# Side chains at the interface of a minibinder and a YceI family protein

The target, a YceI family protein from an Acidimicrobiia bacterium: MSEITRYRLSSEQSTVTIVGETSLHPITVNVTPDGWLEAAIEEGNFVPESPLRGEVEIAVIEFRSGNPLVDRETRRRLNSKRYPTIRGDLTEVVALDGPTATVKGTITFLGREVELEGDISLIDDGASTCHLAGSGQMDVQWWGLEPPTLLVLKMEPVVTVSIDLHFEPVEEL

The starting binder, 65 residues long: MRRRRGRLSWKELGIFLIRAARRRGMSAEEAFELIYRLVQEHPDDFDDEDYDELFELLRDYEEGE

Here is the predicted structure of the unmutated complex.
């Protein structure tokens, strides 16, 4: 019987990266997430037919593009005072295939939930922690954002989101 | 705290660049790029009020035409 382990996200080791294309050049935002994971993992693989659950959350006020002017406009554009967070919840395991899971989840942002499907993968880096990576594209208009502009820049509505998450086991009591 | 006499602060340079860009008929995007690069190169030399002022000038860039 495989044992399900509870993990807490190591925020200091983890990053969510969002890349938006603009009329000038790409804008890359990095943000430190918080979250948790429950999974059964053996030798760098998901245990077949095991449960997989998790939640990841980012705060818009913590978005960092390397340019404070961009970061201020991003917070204004995303209405961060009313909608301070973006939360992803894993809702369904579609398939487990070794180090890769195909999952469905919801992303809650701007008061709306949007369901997405995608792959996440375990990365074997020799550490005792659980290291997960994934990426995908999202259209910000799914959450009702008007045609995306950042000040005077025209932005493509489809952004690329990447996750690089390090989870540490927590003690079961 | 030391103040520069007879020299532009980084915010004052930003304001100058936006106004010069507008006078030369540059697009709002080109003016934004000038400020984007200035802030990127000197991120610690602007306070919140400086950003607010630059932001208003960029937001009004096309309206003031």

Binder helices 2 and 3 face a helical stretch of the target that includes Pro68, Leu69, Arg72, Glu73 and Arg76. They also meet target loops bearing Ser23 to His25, Asn67, and Leu151 to Lys154.

All structures and binding effects here are predictions and may be mistaken. Each trial makes replacements in the template, the best binder so far, and is compared with it.

## Glutamate in place of Asp52

What happens when this helix 3 acid grows by one carbon?

The replacement is predicted to be tolerated. Either acid forms a salt bridge with target Arg72, so the extra reach seems to add nothing. The template keeps aspartate.

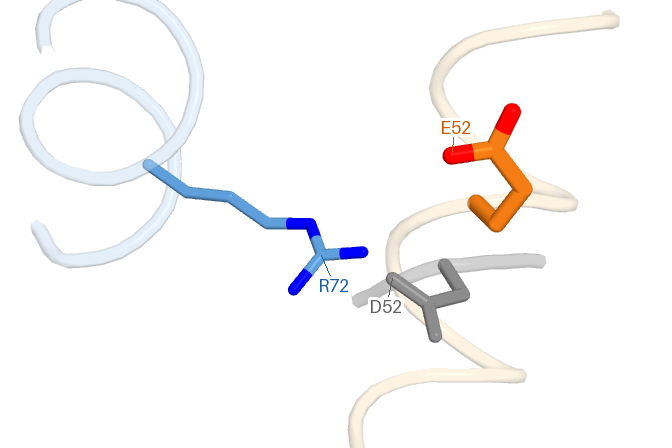
Glutamate (orange) in place of binder Asp52 (gray), with target Arg72 (blue). Here and below, any dashes link polar atoms that lie close in one sampled model; some don't hold up in repeat predictions, and the text doesn't count them.

## Serine in place of Gln40

How does a shorter polar side chain fare in helix 2?

Computed binding holds steady. Glutamine only grazes target Gly66 and Asn67, whereas serine hydrogen-bonds to Asn67. The new bond brings no clear gain, and Gln40 stays.

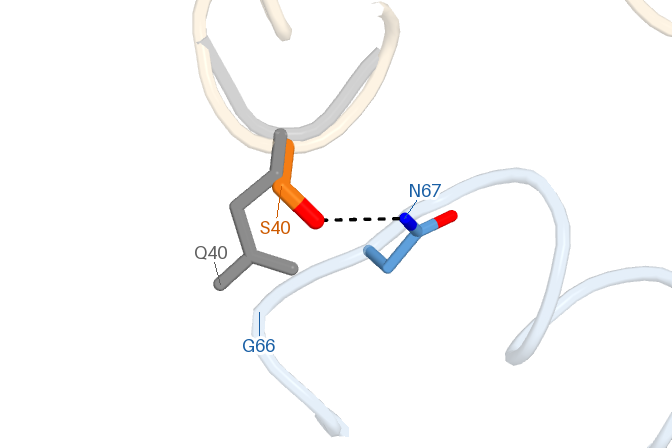
Serine in place of Gln40, with target Gly66 and Asn67.

## Aspartate in place of Glu29, arginine in place of Phe32, tryptophan in place of Asp48, isoleucine in place of Phe55

What follows from changing both helices at once?

Computed binding goes down, and no reliable pose emerges. In the template, Glu29 hydrogen-bonds to target Ser23, Asp48 pairs with target Arg72, and both phenylalanines lie against target Leu151. Putting a charge beside that nonpolar loop or removing the salt bridge could be costly, but the effects cannot be separated. None is kept.

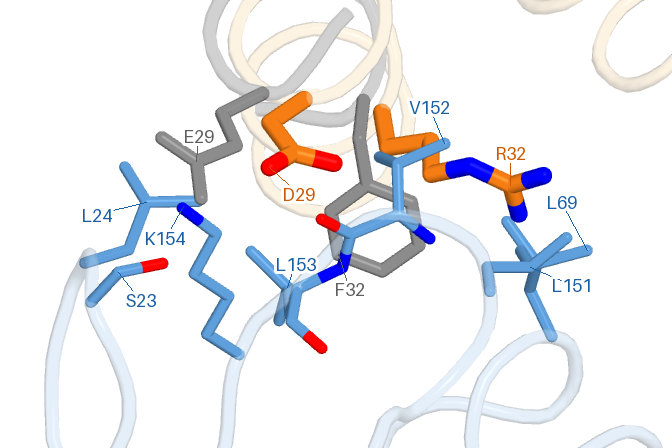
Arginine in place of Phe32 and aspartate in place of Glu29, laid onto the template's pose, with target Ser23, Leu24 and Leu151 to Lys154.

## Arginine in place of Phe55, aspartate in place of Glu56

How do these neighboring changes in helix 3 turn out?

The pair is predicted to stabilize the complex and enters the template. Arg55 retains phenylalanine's contacts with target Glu73, Arg76 and Leu151 and adds a salt bridge to Glu73, though it sits near Arg76's like charge. Neither acid at 56 touches the target steadily. Binder Asp48 gains packing on target Arg72, while binder Leu58 loses it on Leu151. The bridge may help, but neither replacement is tested alone.

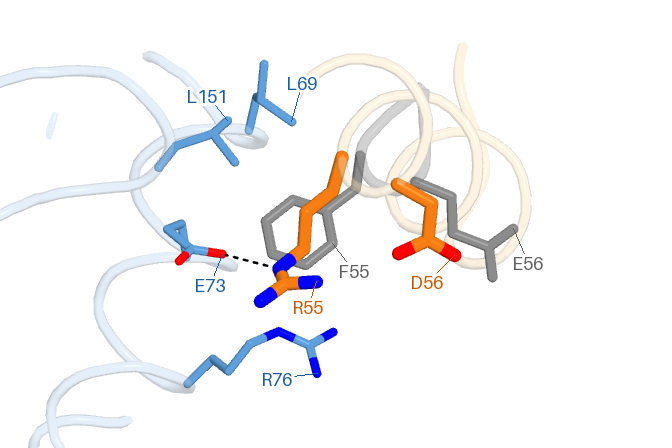
Arginine in place of Phe55 and aspartate in place of Glu56, with target Leu69, Glu73, Arg76 and Leu151.

## Glutamate in place of Asp48

Does length matter for this acid in helix 3?

The prediction barely moves. Glutamate preserves the salt bridge to target Arg72 but not aspartate's packing against it, suggesting that the shared charge matters more. Asp48 remains.

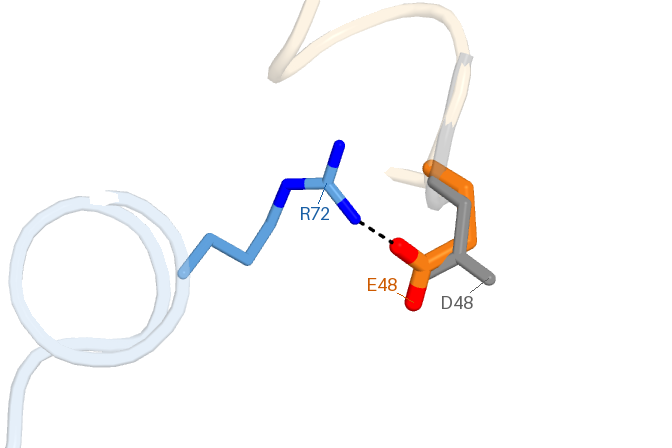
Glutamate in place of Asp48, with target Arg72.

## Tyrosine in place of Glu29, alanine in place of Val39

What comes of enlarging one helix 2 side chain and trimming another?

The pair comes out behind in the prediction and is dropped. Tyr29 hydrogen-bonds to the backbone of target Ser23 and packs on target Leu24 and Leu153. Ala39 keeps valine's contact with target Pro68 but loses Asn67. Elsewhere, binder Trp10 and Phe32 gain contacts while Ala28, Glu33 and Tyr51 lose some, hinting at a shifted fit that either replacement could cause.

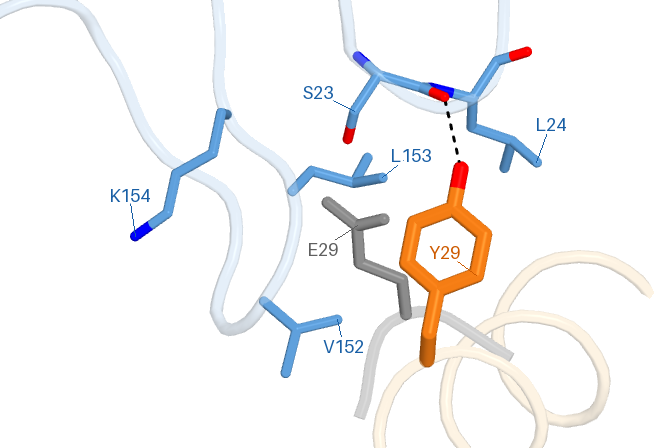
Tyrosine in place of Glu29, with target Ser23, Leu24 and Val152 to Lys154.

## Tyrosine in place of Glu62

How does an aromatic ring do near the end of helix 3?

It is computed to be unfavorable, so Glu62 stays. Both side chains touch target Val152, but uncharged tyrosine cannot keep the salt bridge to target Lys154. Binder Arg55 also loses its bridge to target Glu73. These lost charge pairs may explain the decline.

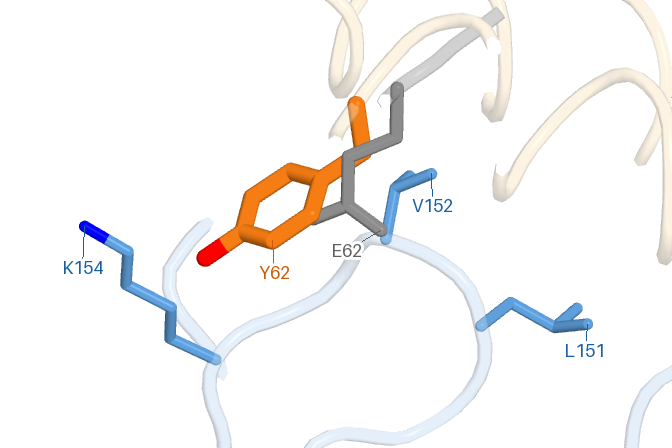
Tyrosine in place of Glu62, with target Leu151, Val152 and Lys154.

## Lysine in place of Val39

What does a positive charge do at this helix 2 position?

Computed binding goes down sharply, leaving no dependable pose. Valine nestles against target Asn67 and Pro68, where a long, charged side chain probably lacks room or access to water. The template keeps valine.

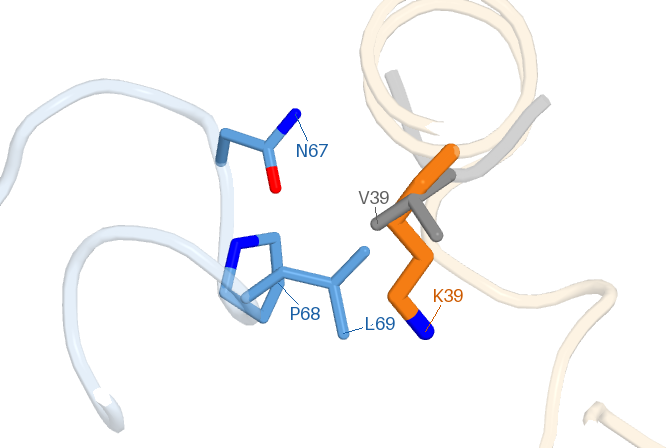
Lysine in place of Val39, with target Asn67, Pro68 and Leu69.

## Alanine in place of Glu33

What if this helix 2 acid is cut back to a methyl group?

The change is predicted to be tolerated. Alanine still touches target Leu24 but gives up the hydrogen bond to target His25. Binder Leu58 regains target Leu151, and Arg55 loses its bridge to target Glu73. Neither polar link looks essential, and the template is unchanged.

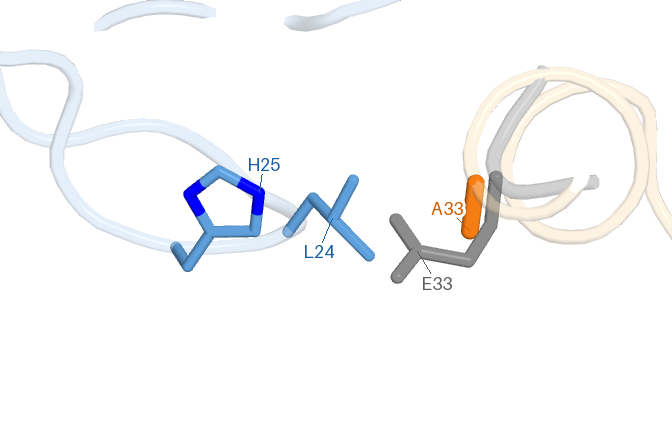
Alanine in place of Glu33, with target Leu24 and His25.

## Leucine in place of Tyr51

How does an aliphatic side chain compare with this ring in helix 3?

It is predicted to be highly advantageous and joins the template. Leucine meets the same target residues as tyrosine, Pro68, Leu69 and Arg72, and binder Asp52 gains packing on Arg72. The contacts alone hardly explain so large a gain. Compact, nonpolar leucine may let the helices sit together more snugly.

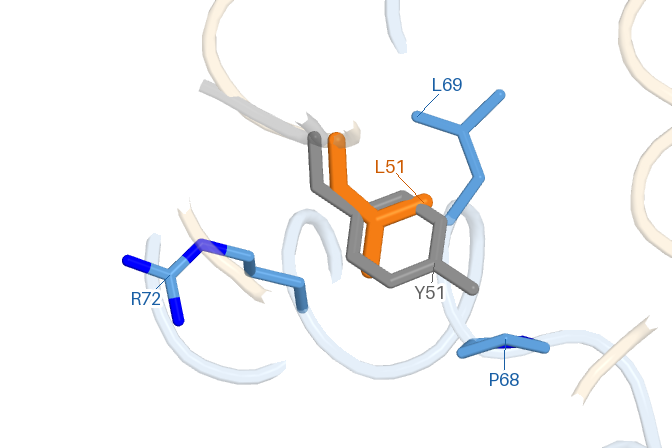
Leucine in place of Tyr51, with target Pro68, Leu69 and Arg72.

## Methionine in place of Tyr36

What is the effect of exchanging this helix 2 ring for a flexible chain?

The exchange is predicted to destabilize the complex and is set aside. Methionine keeps the backbone hydrogen bond to target Asn67 and the contact with Val70, but loses tyrosine's packing on target His25, Ile27 and Asn67. Binder Gln40 also loses a hydrogen bond to Asn67 that it makes in this template. With these neighbors, the slimmer chain seems to cover too little surface.

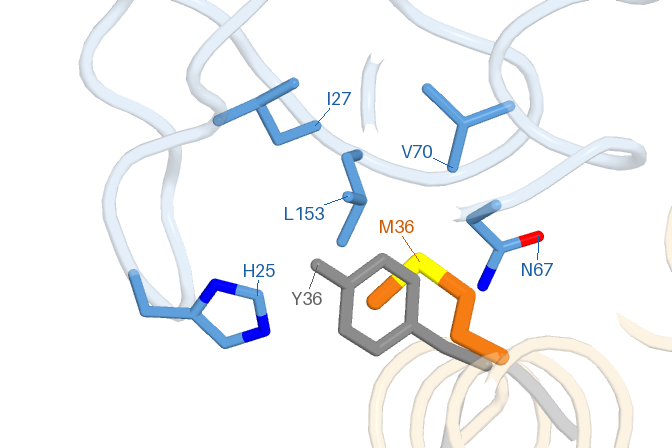
Methionine in place of Tyr36, with target His25, Ile27, Asn67, Val70 and Leu153.

## Tyrosine in place of Arg59

What happens when this basic residue in helix 3 becomes aromatic?

The variant comes out level in the prediction. Arginine has no steady target contact, whereas tyrosine packs on target Leu151 and hydrogen-bonds to its backbone and to target Glu73. Why these additions bring no gain is unclear. The template keeps arginine.

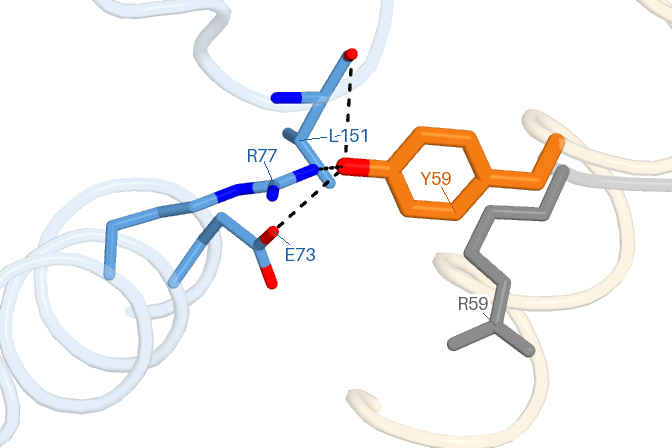
Tyrosine in place of Arg59, with target Glu73, Arg77 and Leu151.

## Methionine in place of Glu29, leucine in place of Arg37, methionine in place of Leu51, leucine in place of Asp52

How does a more hydrophobic surface on both helices fare?

It is predicted to be severely damaging, with no trustworthy pose, and is discarded. The set removes the side chains bonding to target Ser23 and bridging to target Arg72, and alters the packing residue at 51. Arg37 has no steady target contact to lose. No single cause can be assigned.

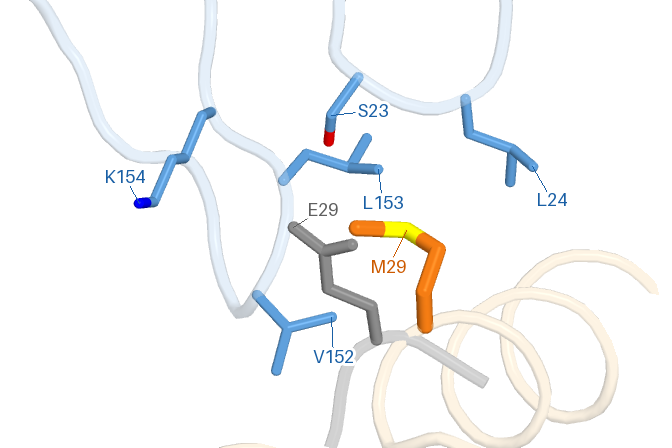
Methionine in place of Glu29, with target Ser23, Leu24 and Val152 to Lys154.

## Histidine in place of Glu33

What does an imidazole ring do here in helix 2?

Computed binding stays about the same, and Glu33 remains. Like alanine, histidine touches target Leu24 without bonding to His25, again suggesting that the bond is dispensable.

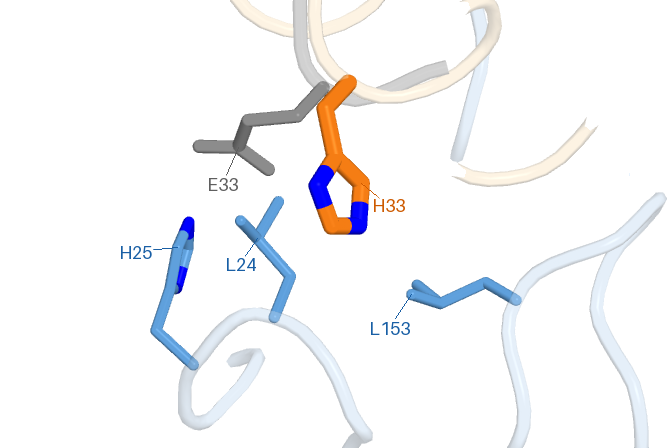
Histidine in place of Glu33, with target Leu24, His25 and Leu153.

## Tyrosine in place of Gln40, glutamine in place of Leu51

What results from a ring in helix 2 and an amide in helix 3?

The pair falls far behind in the prediction, yields no convincing pose, and is dropped. Polar glutamine may suit target Pro68 and Leu69 poorly, or tyrosine may crowd target Asn67, to which Gln40 bonds. This trial cannot distinguish the two.

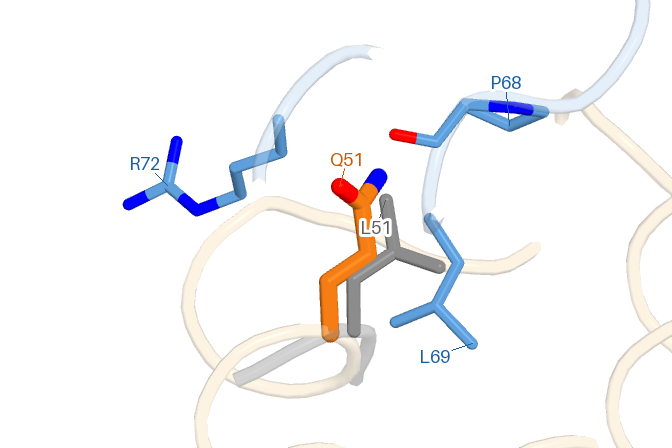
Glutamine in place of Leu51, with target Pro68, Leu69 and Arg72.

## Aspartate in place of Glu29, methionine in place of Phe32, glutamate in place of Asp48, glutamate in place of Leu58

How do these changes across the two helices combine?

They are computed to be strongly unfavorable, and the pose becomes uncertain. Glu48 was tolerated alone in an earlier template, so suspicion falls on the others. Asp29 may fall short of target Ser23, Met32 alters packing on target Leu151 to Leu153, and Glu58 brings charge near that nonpolar loop. The template stands.

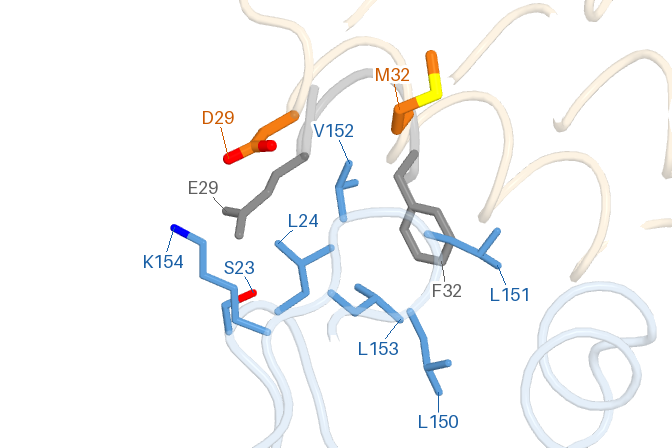
Methionine in place of Phe32 and aspartate in place of Glu29, with target Ser23, Leu24 and Leu150 to Lys154.

## Alanine in place of Phe32, methionine in place of Tyr36, isoleucine in place of Arg55, tyrosine in place of Arg59

What happens when helix 2 loses two rings and helix 3 loses two arginines?

Computed binding goes up, and all four enter the template. Ala32 only brushes the target loop that phenylalanine covered, but Met36 now reaches target Leu151 while keeping its backbone bond to Asn67. Ile55 packs on target Leu69, Arg72, Glu73, Arg76 and Leu151, without arginine's like charge beside Arg76. Tyr59 hydrogen-bonds to Glu73 and the Leu151 backbone and also touches target Val152.

Binder Ile35, Asp48 and Asp52 gain contacts, while Glu33, Val39 and Gln40 lose some. Alone, Met36 was unfavorable and Tyr59 neutral, so the gain may reflect joint repacking around Leu151. No single replacement can take the credit.

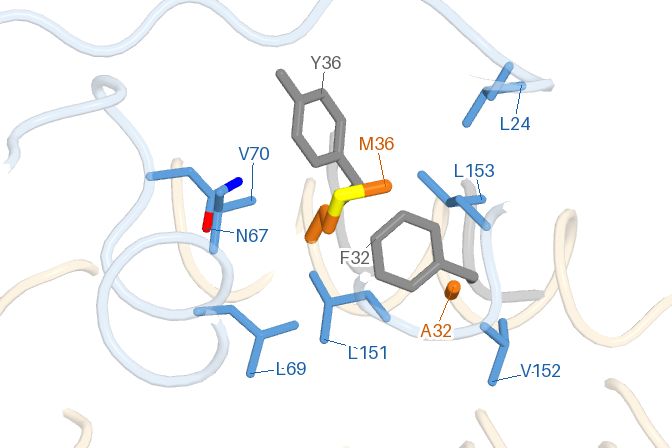
Methionine in place of Tyr36 and alanine in place of Phe32, with target Leu24, Asn67, Leu69, Val70 and Leu151 to Leu153.

## What the target wants from a binder

The best design overall is this last template: MRRRRGRLSWKELGIFLIRAARRRGMSAEEAAELIMRLVQEHPDDFDDEDLDELIDLLYDYEEGE

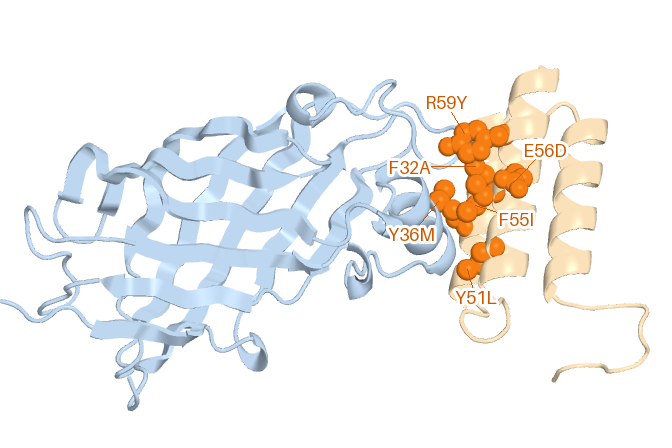
The final complex, with the target pale blue, the binder pale orange and side chains that differ from the start as orange spheres.

It carries Ala32, Met36, Leu51, Ile55, Asp56 and Tyr59. Its predicted binding is far better than the starting binder's, and its interface is modelled with confidence.

The predictions favor aliphatic side chains against target Pro68 and Leu69, supplied by binder Ile35, Val39, Leu51 and Ile55. Leucine at 51 gives the clearest single gain. Around target Leu151 and Val152, they favor Met36, Ile55 and Tyr59 in combination with a small residue at 32, with the tyrosine also hydrogen-bonding to target Glu73.

Acids at binder positions 48, 52 and 56 complement target Arg72, Arg75 and Arg76, and either length is tolerated at 48 and 52. Glutamate is also the safer choice at 29, beside target Ser23, and at 62, although its bridge to target Lys154 is absent from the final model. Position 33 is permissive.

The predictions argue against lysine at 39, tyrosine at 62, and methionine at 36 on its own. More tentatively, since the evidence comes from combined replacements, they discourage a polar residue at 51, new charges against the Leu151 loop, and removal of the acids facing Arg72.